Designing a minibinder against a Thomasclavelia helix-turn-helix protein

The target was an HTH cro/C1-type domain-containing protein from Thomasclavelia, possibly just one domain of it.

Target sequence: MATKSKVSQAIMNLQVTMGFTRNEAIKFNYKNTSDRFQKNIVPALIFLQQEMRYKSTDLDNLYNSGSRWYQGVIKKDVSRNIKINTIIKLATAFEMTPGELIDYIIEFGQNKK

The starting minibinder had 73 residues: SPELREALERAQALLAQLKREAKPSQYGAVASMQTYLNQLERMVDRAGDDPEAIRTTMNQLDLPEAAVRWLLS

This is the structural model for those sequences.
């Protein structure tokens, strides 16, 4: 039997605890994860920026002089539809893999057990 | 903890609303969520003033609330 991923376990847990069908659990997990990402992305990036002592202009100019790409990302109205290339730029600047950054954003502000 | 009690009551109120609006295909989920909330009520009662128990129970209460809101949407 294959090792179950964290997502597979979450889907099974939703079926057991909330009585969802598998498809309902998948849809709920997607919606919940997507909502957490959208809610958390700006505060998570600002926290990482502060931790690494970046000014916003440092990040803006990191790849292209005179760009305002980072300041655009941290404005609430433009954080929707973030491109994968932007995720890679952010992750590299914060010394994380793209996957690590995405997980960090989703989990931001959650109390660990 | 008054915060835990308030969160529990909010989840119970949402589940009551879902019971009134549920389609037959949702009756199993409603029953499961009710069983889960009953278990959480015991945890709220046991948590007392223990900060770790309060935090854990609050985090677990988030799930049924989010699930009910999603089904109502």

The site centered on the target's Leu14, Met18, Phe20 and Phe28, a nonpolar patch bordered by Thr17, Gly19, Glu24, Lys27 and Lys31. The binder met it with Ser32, Met33 and Tyr36 from its second helix, and Leu63, Pro64, Ala66, Ala67, Trp70 and Leu71 from its third. Every structure and binding effect described here was predicted by computer, not measured. Each mutant was built on the reference, meaning the best design so far, and compared with it.

The first mutant had arginine in place of Asp45 and glutamine in place of Arg46, and was computed to be favorable. Neither position held a steady contact with the target before or after, so contacts did not explain the gain. This became the reference.

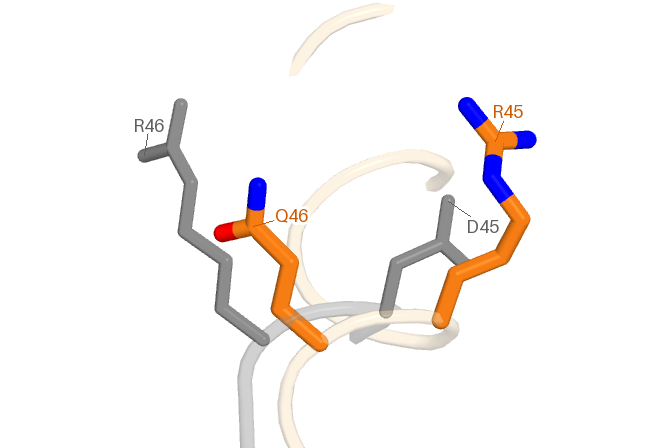
Arginine at 45 and glutamine at 46, with old side chains gray and new ones orange; target residues, blue in close-ups, are too distant to appear. Each close-up shows one of several predicted models, with close polar atoms joined by dashes; the text counts only contacts that most of the models share.

With valine in place of Ala66 and phenylalanine in place of Leu71, the modelled interface deteriorated sharply. Ala66 had rested against the target's Phe28 and Leu71 against its Phe20, but the mutant could not be placed reliably. Either larger side chain may have crowded its aromatic neighbor.

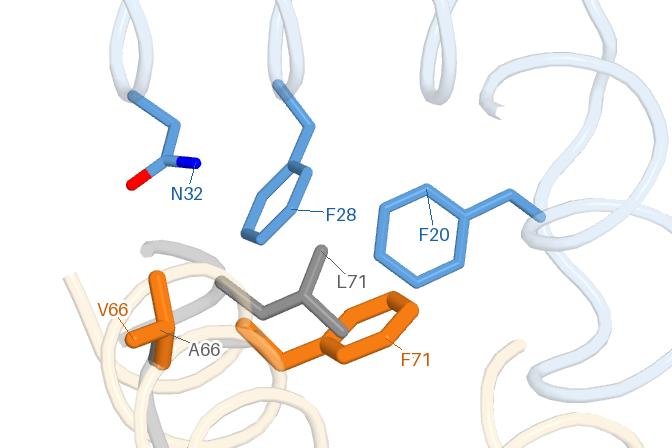
Valine at 66 and phenylalanine at 71, with target Phe20, Phe28 and Asn32.

Threonine in place of Ala29, with alanine in place of both Ser32 and Leu71, was expected to reduce affinity. Thr29 gained a hydrogen bond to the backbone of the target's Gly19 and, along with binder Met33, now met Phe20. Ala32 still touched Met18. Ala71, however, no longer reached Phe20, a loss that may have outweighed the gains.

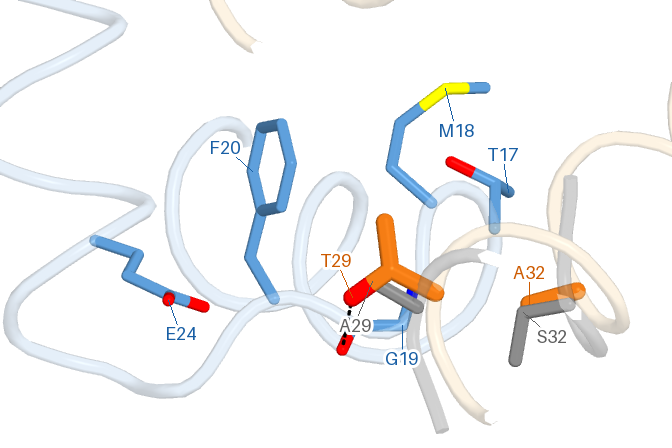
Threonine at 29 and alanine at 32, with target Met18, Gly19 and Phe20.

Next came methionine in place of Leu63, lysine in place of Ala66 and methionine in place of Ala67, giving what was expected to be a much weaker binder. The original residues together covered the target's Leu14, Met18, Phe20 and Phe28. No trustworthy arrangement emerged, perhaps because long side chains replacing alanines held the helix off the patch.

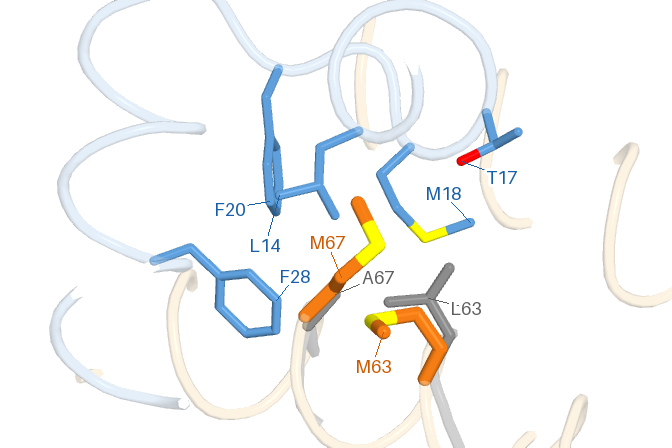
Methionines at 63 and 67, overlaid on the reference pose, with target Leu14, Met18, Phe20 and Phe28.

Arginine in place of Tyr36 and methionine in place of Leu71 were computed to be unfavorable. Arg36 kept the target's Met18 but lost Thr17, while Met71 stayed on Phe20 and binder Met33 joined it. A flexible, charged chain may have covered this edge less well than a flat ring.

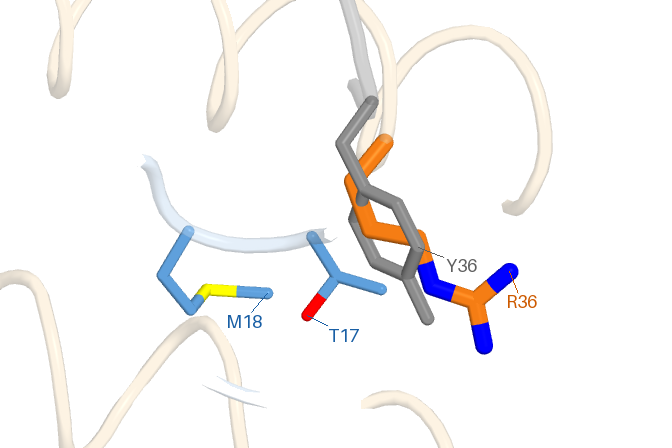
Arginine at 36, with target Thr17 and Met18.

Threonine in place of Ser32 and glutamine in place of Thr56 left predicted affinity essentially unchanged. Thr32 extended the serine's contact with the target's Met18 to Thr17 and Gly19, and position 56 stayed out of steady contact. Touching more residues brought no evident benefit, and the reference stood.

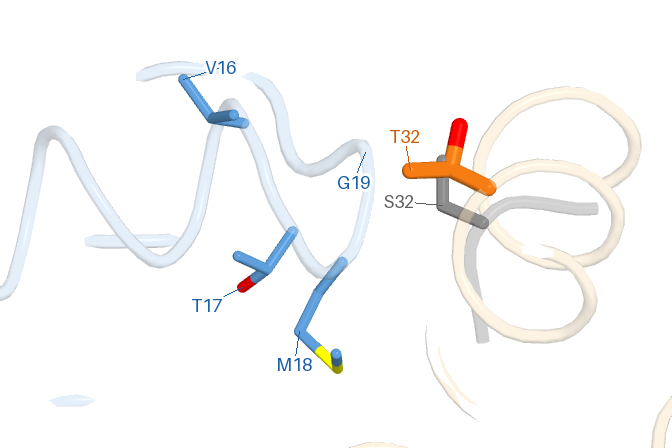
Threonine at 32, with target Thr17, Met18 and Gly19.

A mutant with valine in place of Ala29, serine in place of Asn59 and asparagine in place of Leu71 was expected to bind far more weakly. Ala29 and Asn59 had only grazed the target, whereas Leu71 lay against its Phe20. The new complex was too uncertain to read, but a polar amide would plausibly suit that ring poorly.

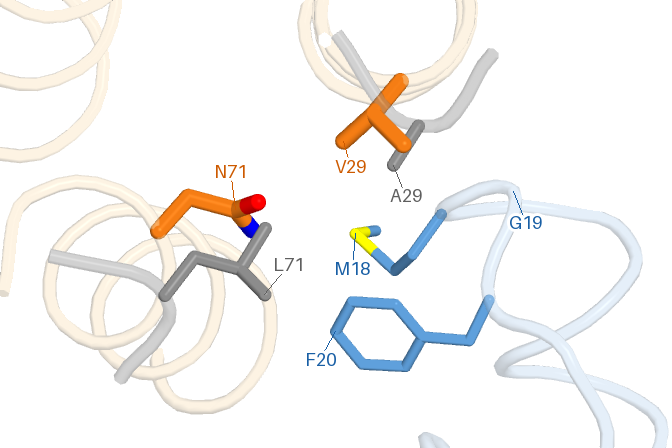
Valine at 29 and asparagine at 71, with target Met18, Gly19 and Phe20.

Serine in place of Ala29 and threonine in place of Ser32 were computed to be about neutral. Ser29 hydrogen-bonded to the backbone of the target's Gly19, which alanine's methyl group could not do, and Thr32 again spanned Thr17 to Gly19. The bond may only have repaid the cost of displacing water. Neither substitution was kept.

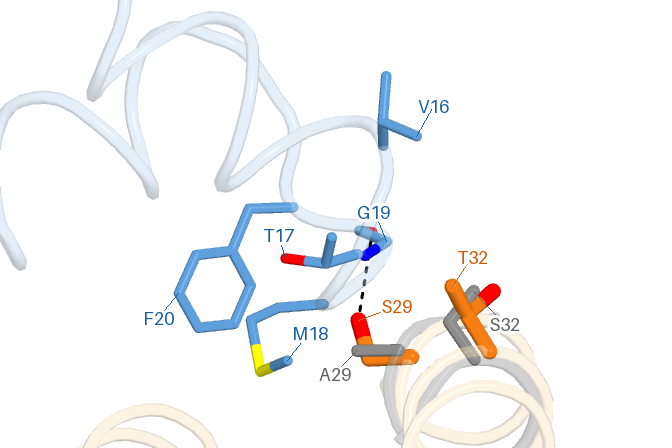
Serine at 29 and threonine at 32, with target Thr17, Met18, Gly19 and Phe20.

With glutamine in place of Ser32, leucine in place of Met33 and phenylalanine in place of Leu63, the modelled interface deteriorated severely. All three originals had touched the target's Met18, and Leu63 also met Leu14 and Phe28. Reshaping so much around one methionine may have spoiled the fit, though no dependable structure showed how.

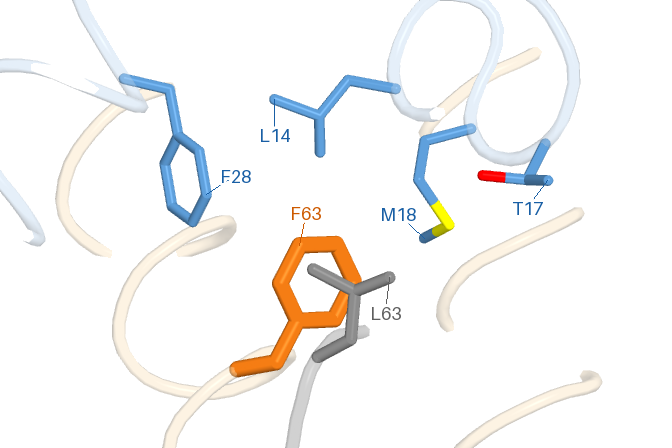
Phenylalanine at 63, with target Leu14, Thr17, Met18 and Phe28.

Methionine in place of Ser32, valine in place of Ala67 and phenylalanine in place of Trp70 were expected to reduce affinity greatly. The binder's position became uncertain. Ala67 had nestled among the target's Met18, Phe20 and Phe28, where a branched valine might not fit, but the changes beside Met18 and at the broad Trp70 contact could also have contributed.

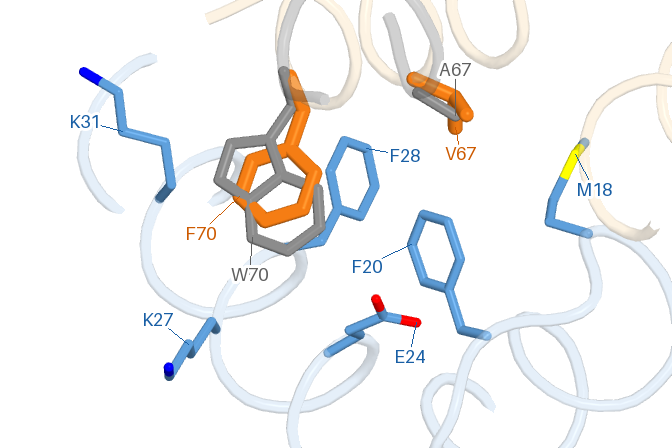
Valine at 67 and phenylalanine at 70, with target Met18, Phe20, Lys27 and Phe28.

Aspartate in place of Met33, glutamine in place of Tyr36 and lysine in place of Trp70 were computed to be strongly unfavorable. Side chains that had covered the target's Met18, Phe20 and Phe28 became polar or charged, and no convincing complex formed. Burying charges is costly, and Lys70 may also have been repelled by the target's Lys27 and Lys31.

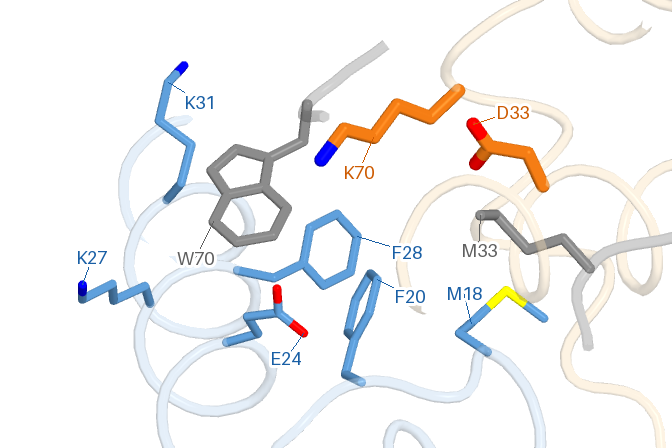
Aspartate at 33 and lysine at 70, overlaid on the reference pose, with target Met18, Phe20, Lys27, Phe28 and Lys31.

Alanine in place of Pro64, arginine in place of Ala66 and proline in place of Ala67 produced a much weaker predicted binder. These positions had lain over the target's Met18, Phe20 and Phe28, and the mutant found no reliable placement. Proline lacks the backbone hydrogen a helix needs and may have distorted this stretch, while arginine added bulk beside Phe28.

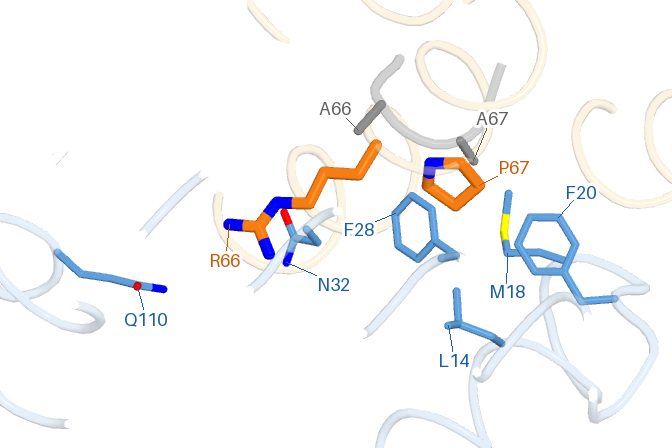
Arginine at 66 and proline at 67, with target Met18, Phe20 and Phe28.

With threonine in place of Ala29, leucine in place of Pro64 and phenylalanine in place of Trp70, the modelled interface improved. Thr29 bonded to the target's Gly19 backbone and lay against Phe20, and Leu64 retained Met18. Phe70 kept Lys27, Phe28 and Lys31 but lost Phe20 and Glu24. Elsewhere, binder Met33 reached Phe20 and Arg55 reached the target's Asn111. No single substitution could be credited, and all three entered the reference.

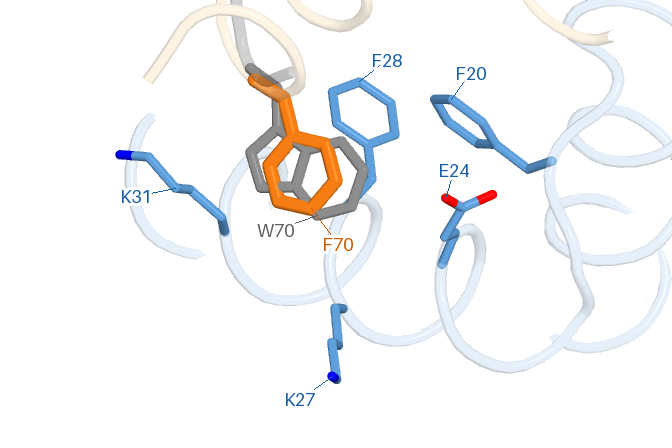
Phenylalanine at 70, with target Phe20, Glu24, Lys27, Phe28 and Lys31.

Glutamate in place of the binder's Tyr27 and alanine in place of Ser32 made little difference to expected affinity. Position 27 had no steady contact either way, and Ala32 merely brushed the target's Thr17, Met18 and Gly19. The serine hydroxyl appeared dispensable, but the reference was retained.

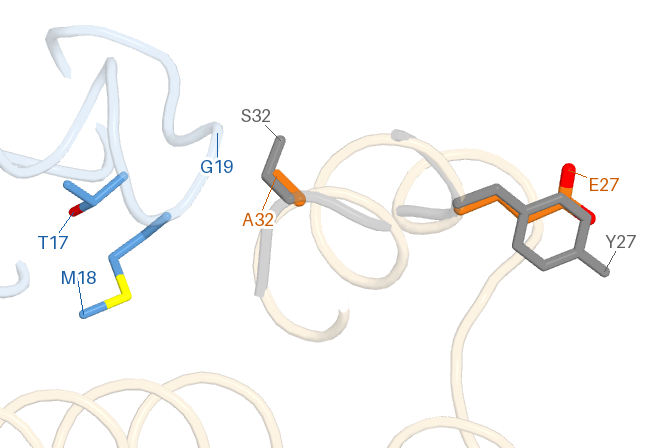
Glutamate at 27 and alanine at 32, with target Thr17, Met18 and Gly19.

Glutamate in place of Tyr27, now with tryptophan in place of Phe70, was expected to enhance affinity. The larger ring regained the target's Phe20 and Glu24 while holding Lys27, Phe28 and Lys31. Since Glu27 made no steady contact and had just appeared in a neutral mutant, tryptophan was the likelier cause. Both were carried forward.

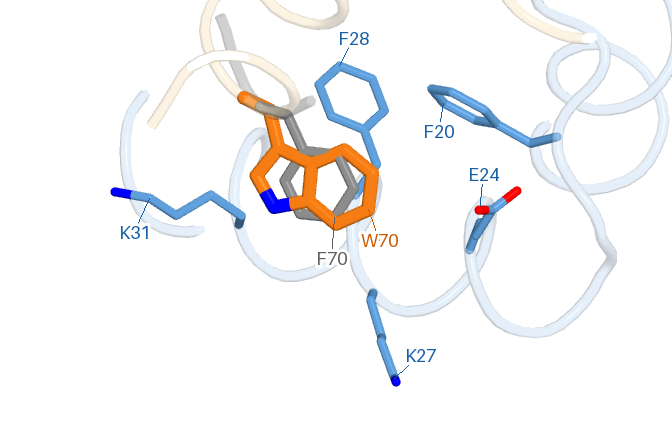
Tryptophan at 70, with target Phe20, Glu24, Lys27, Phe28 and Lys31.

Asparagine in place of the binder's Gly28 and isoleucine in place of Val68 left the modelled interface about as good as before. Neither position engaged the target steadily in either form, and the reference stayed.

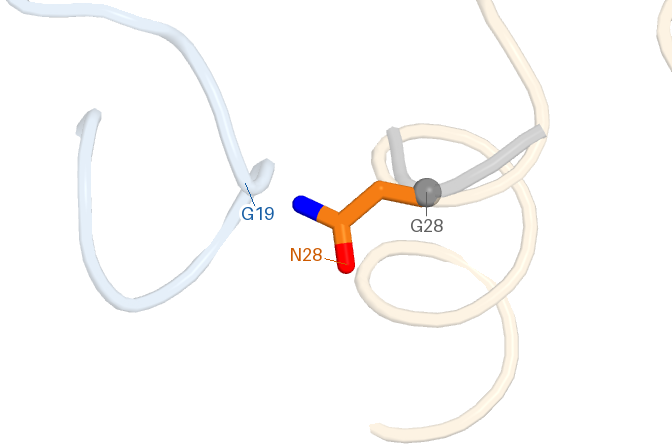
Asparagine at 28, with target Gly19.

Alanine in place of Ser32, arginine in place of Tyr36 and phenylalanine in place of Trp70 were computed to be highly unfavorable. Position 32 only skimmed the target, as it did in the reference. Arg36 lost Met18 and scarcely reached Thr17, Phe70 gave up Phe20 and Glu24, and binder Leu63 left Leu14. Thinning the aromatic cover on both helices probably loosened the fit.

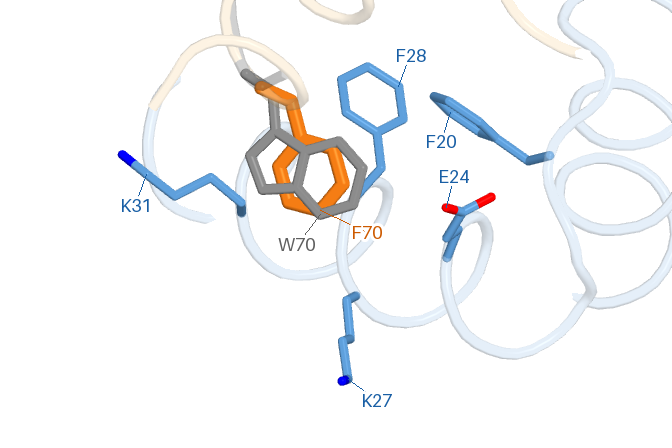
Phenylalanine at 70, with target Phe20, Glu24, Lys27, Phe28 and Lys31.

Lysine in place of Ala66 and methionine in place of Trp70 were expected to make a far weaker binder. Lys66 stayed on the target's Phe28 and hydrogen-bonded to its Asn32, Met70 touched the same residues as tryptophan, and binder Thr29 settled against Gly19. Only Leu63's contact with Leu14 was lost, so contacts alone hardly explained the drop. A flexible methionine may have filled the space less snugly, or lysine may have shifted the helix.

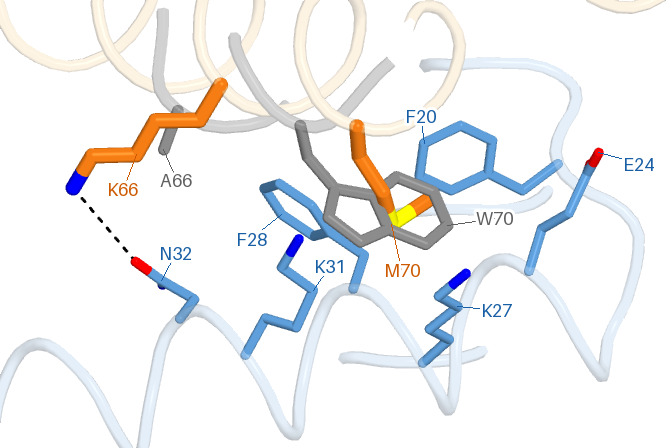
Lysine at 66 and methionine at 70, with target Phe20, Lys27, Phe28, Lys31 and Asn32.

The best design overall was thus the mutant that restored Trp70. It differed from the start by Glu27, Thr29, Arg45, Gln46 and Leu64, had a confidently modelled interface, and was expected to be a much stronger binder.

Final sequence: SPELREALERAQALLAQLKREAKPSQEGTVASMQTYLNQLERMVRQAGDDPEAIRTTMNQLDLLEAAVRWLLS

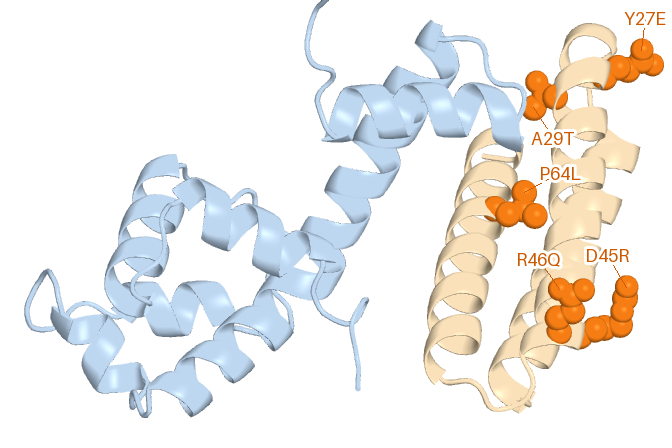
The final complex, target pale blue and binder pale orange, with side chains that differ from the start as orange spheres.

Taken together, the predictions favored close nonpolar cover over the target's Leu14, Met18, Phe20 and Phe28. On the binder's third helix, that meant leucines at 63, 64 and 71, small alanines at 66 and 67, and a broad aromatic ring at 70, preferably tryptophan, with Arg55 hydrogen-bonding to the target's Asn111 at the rim. On the second helix, it meant Met33 and Tyr36 over Met18, a small residue at 32, and threonine at 29 to reach both the Gly19 backbone and Phe20.

The predictions argued against bulk or proline at the two alanines, charges over the nonpolar patch, and replacing Tyr36, Leu63 or Leu71, although these substitutions always came in combination, leaving individual blame uncertain. An added hydrogen bond was not enough by itself, and the favored designs kept the nonpolar core closely packed.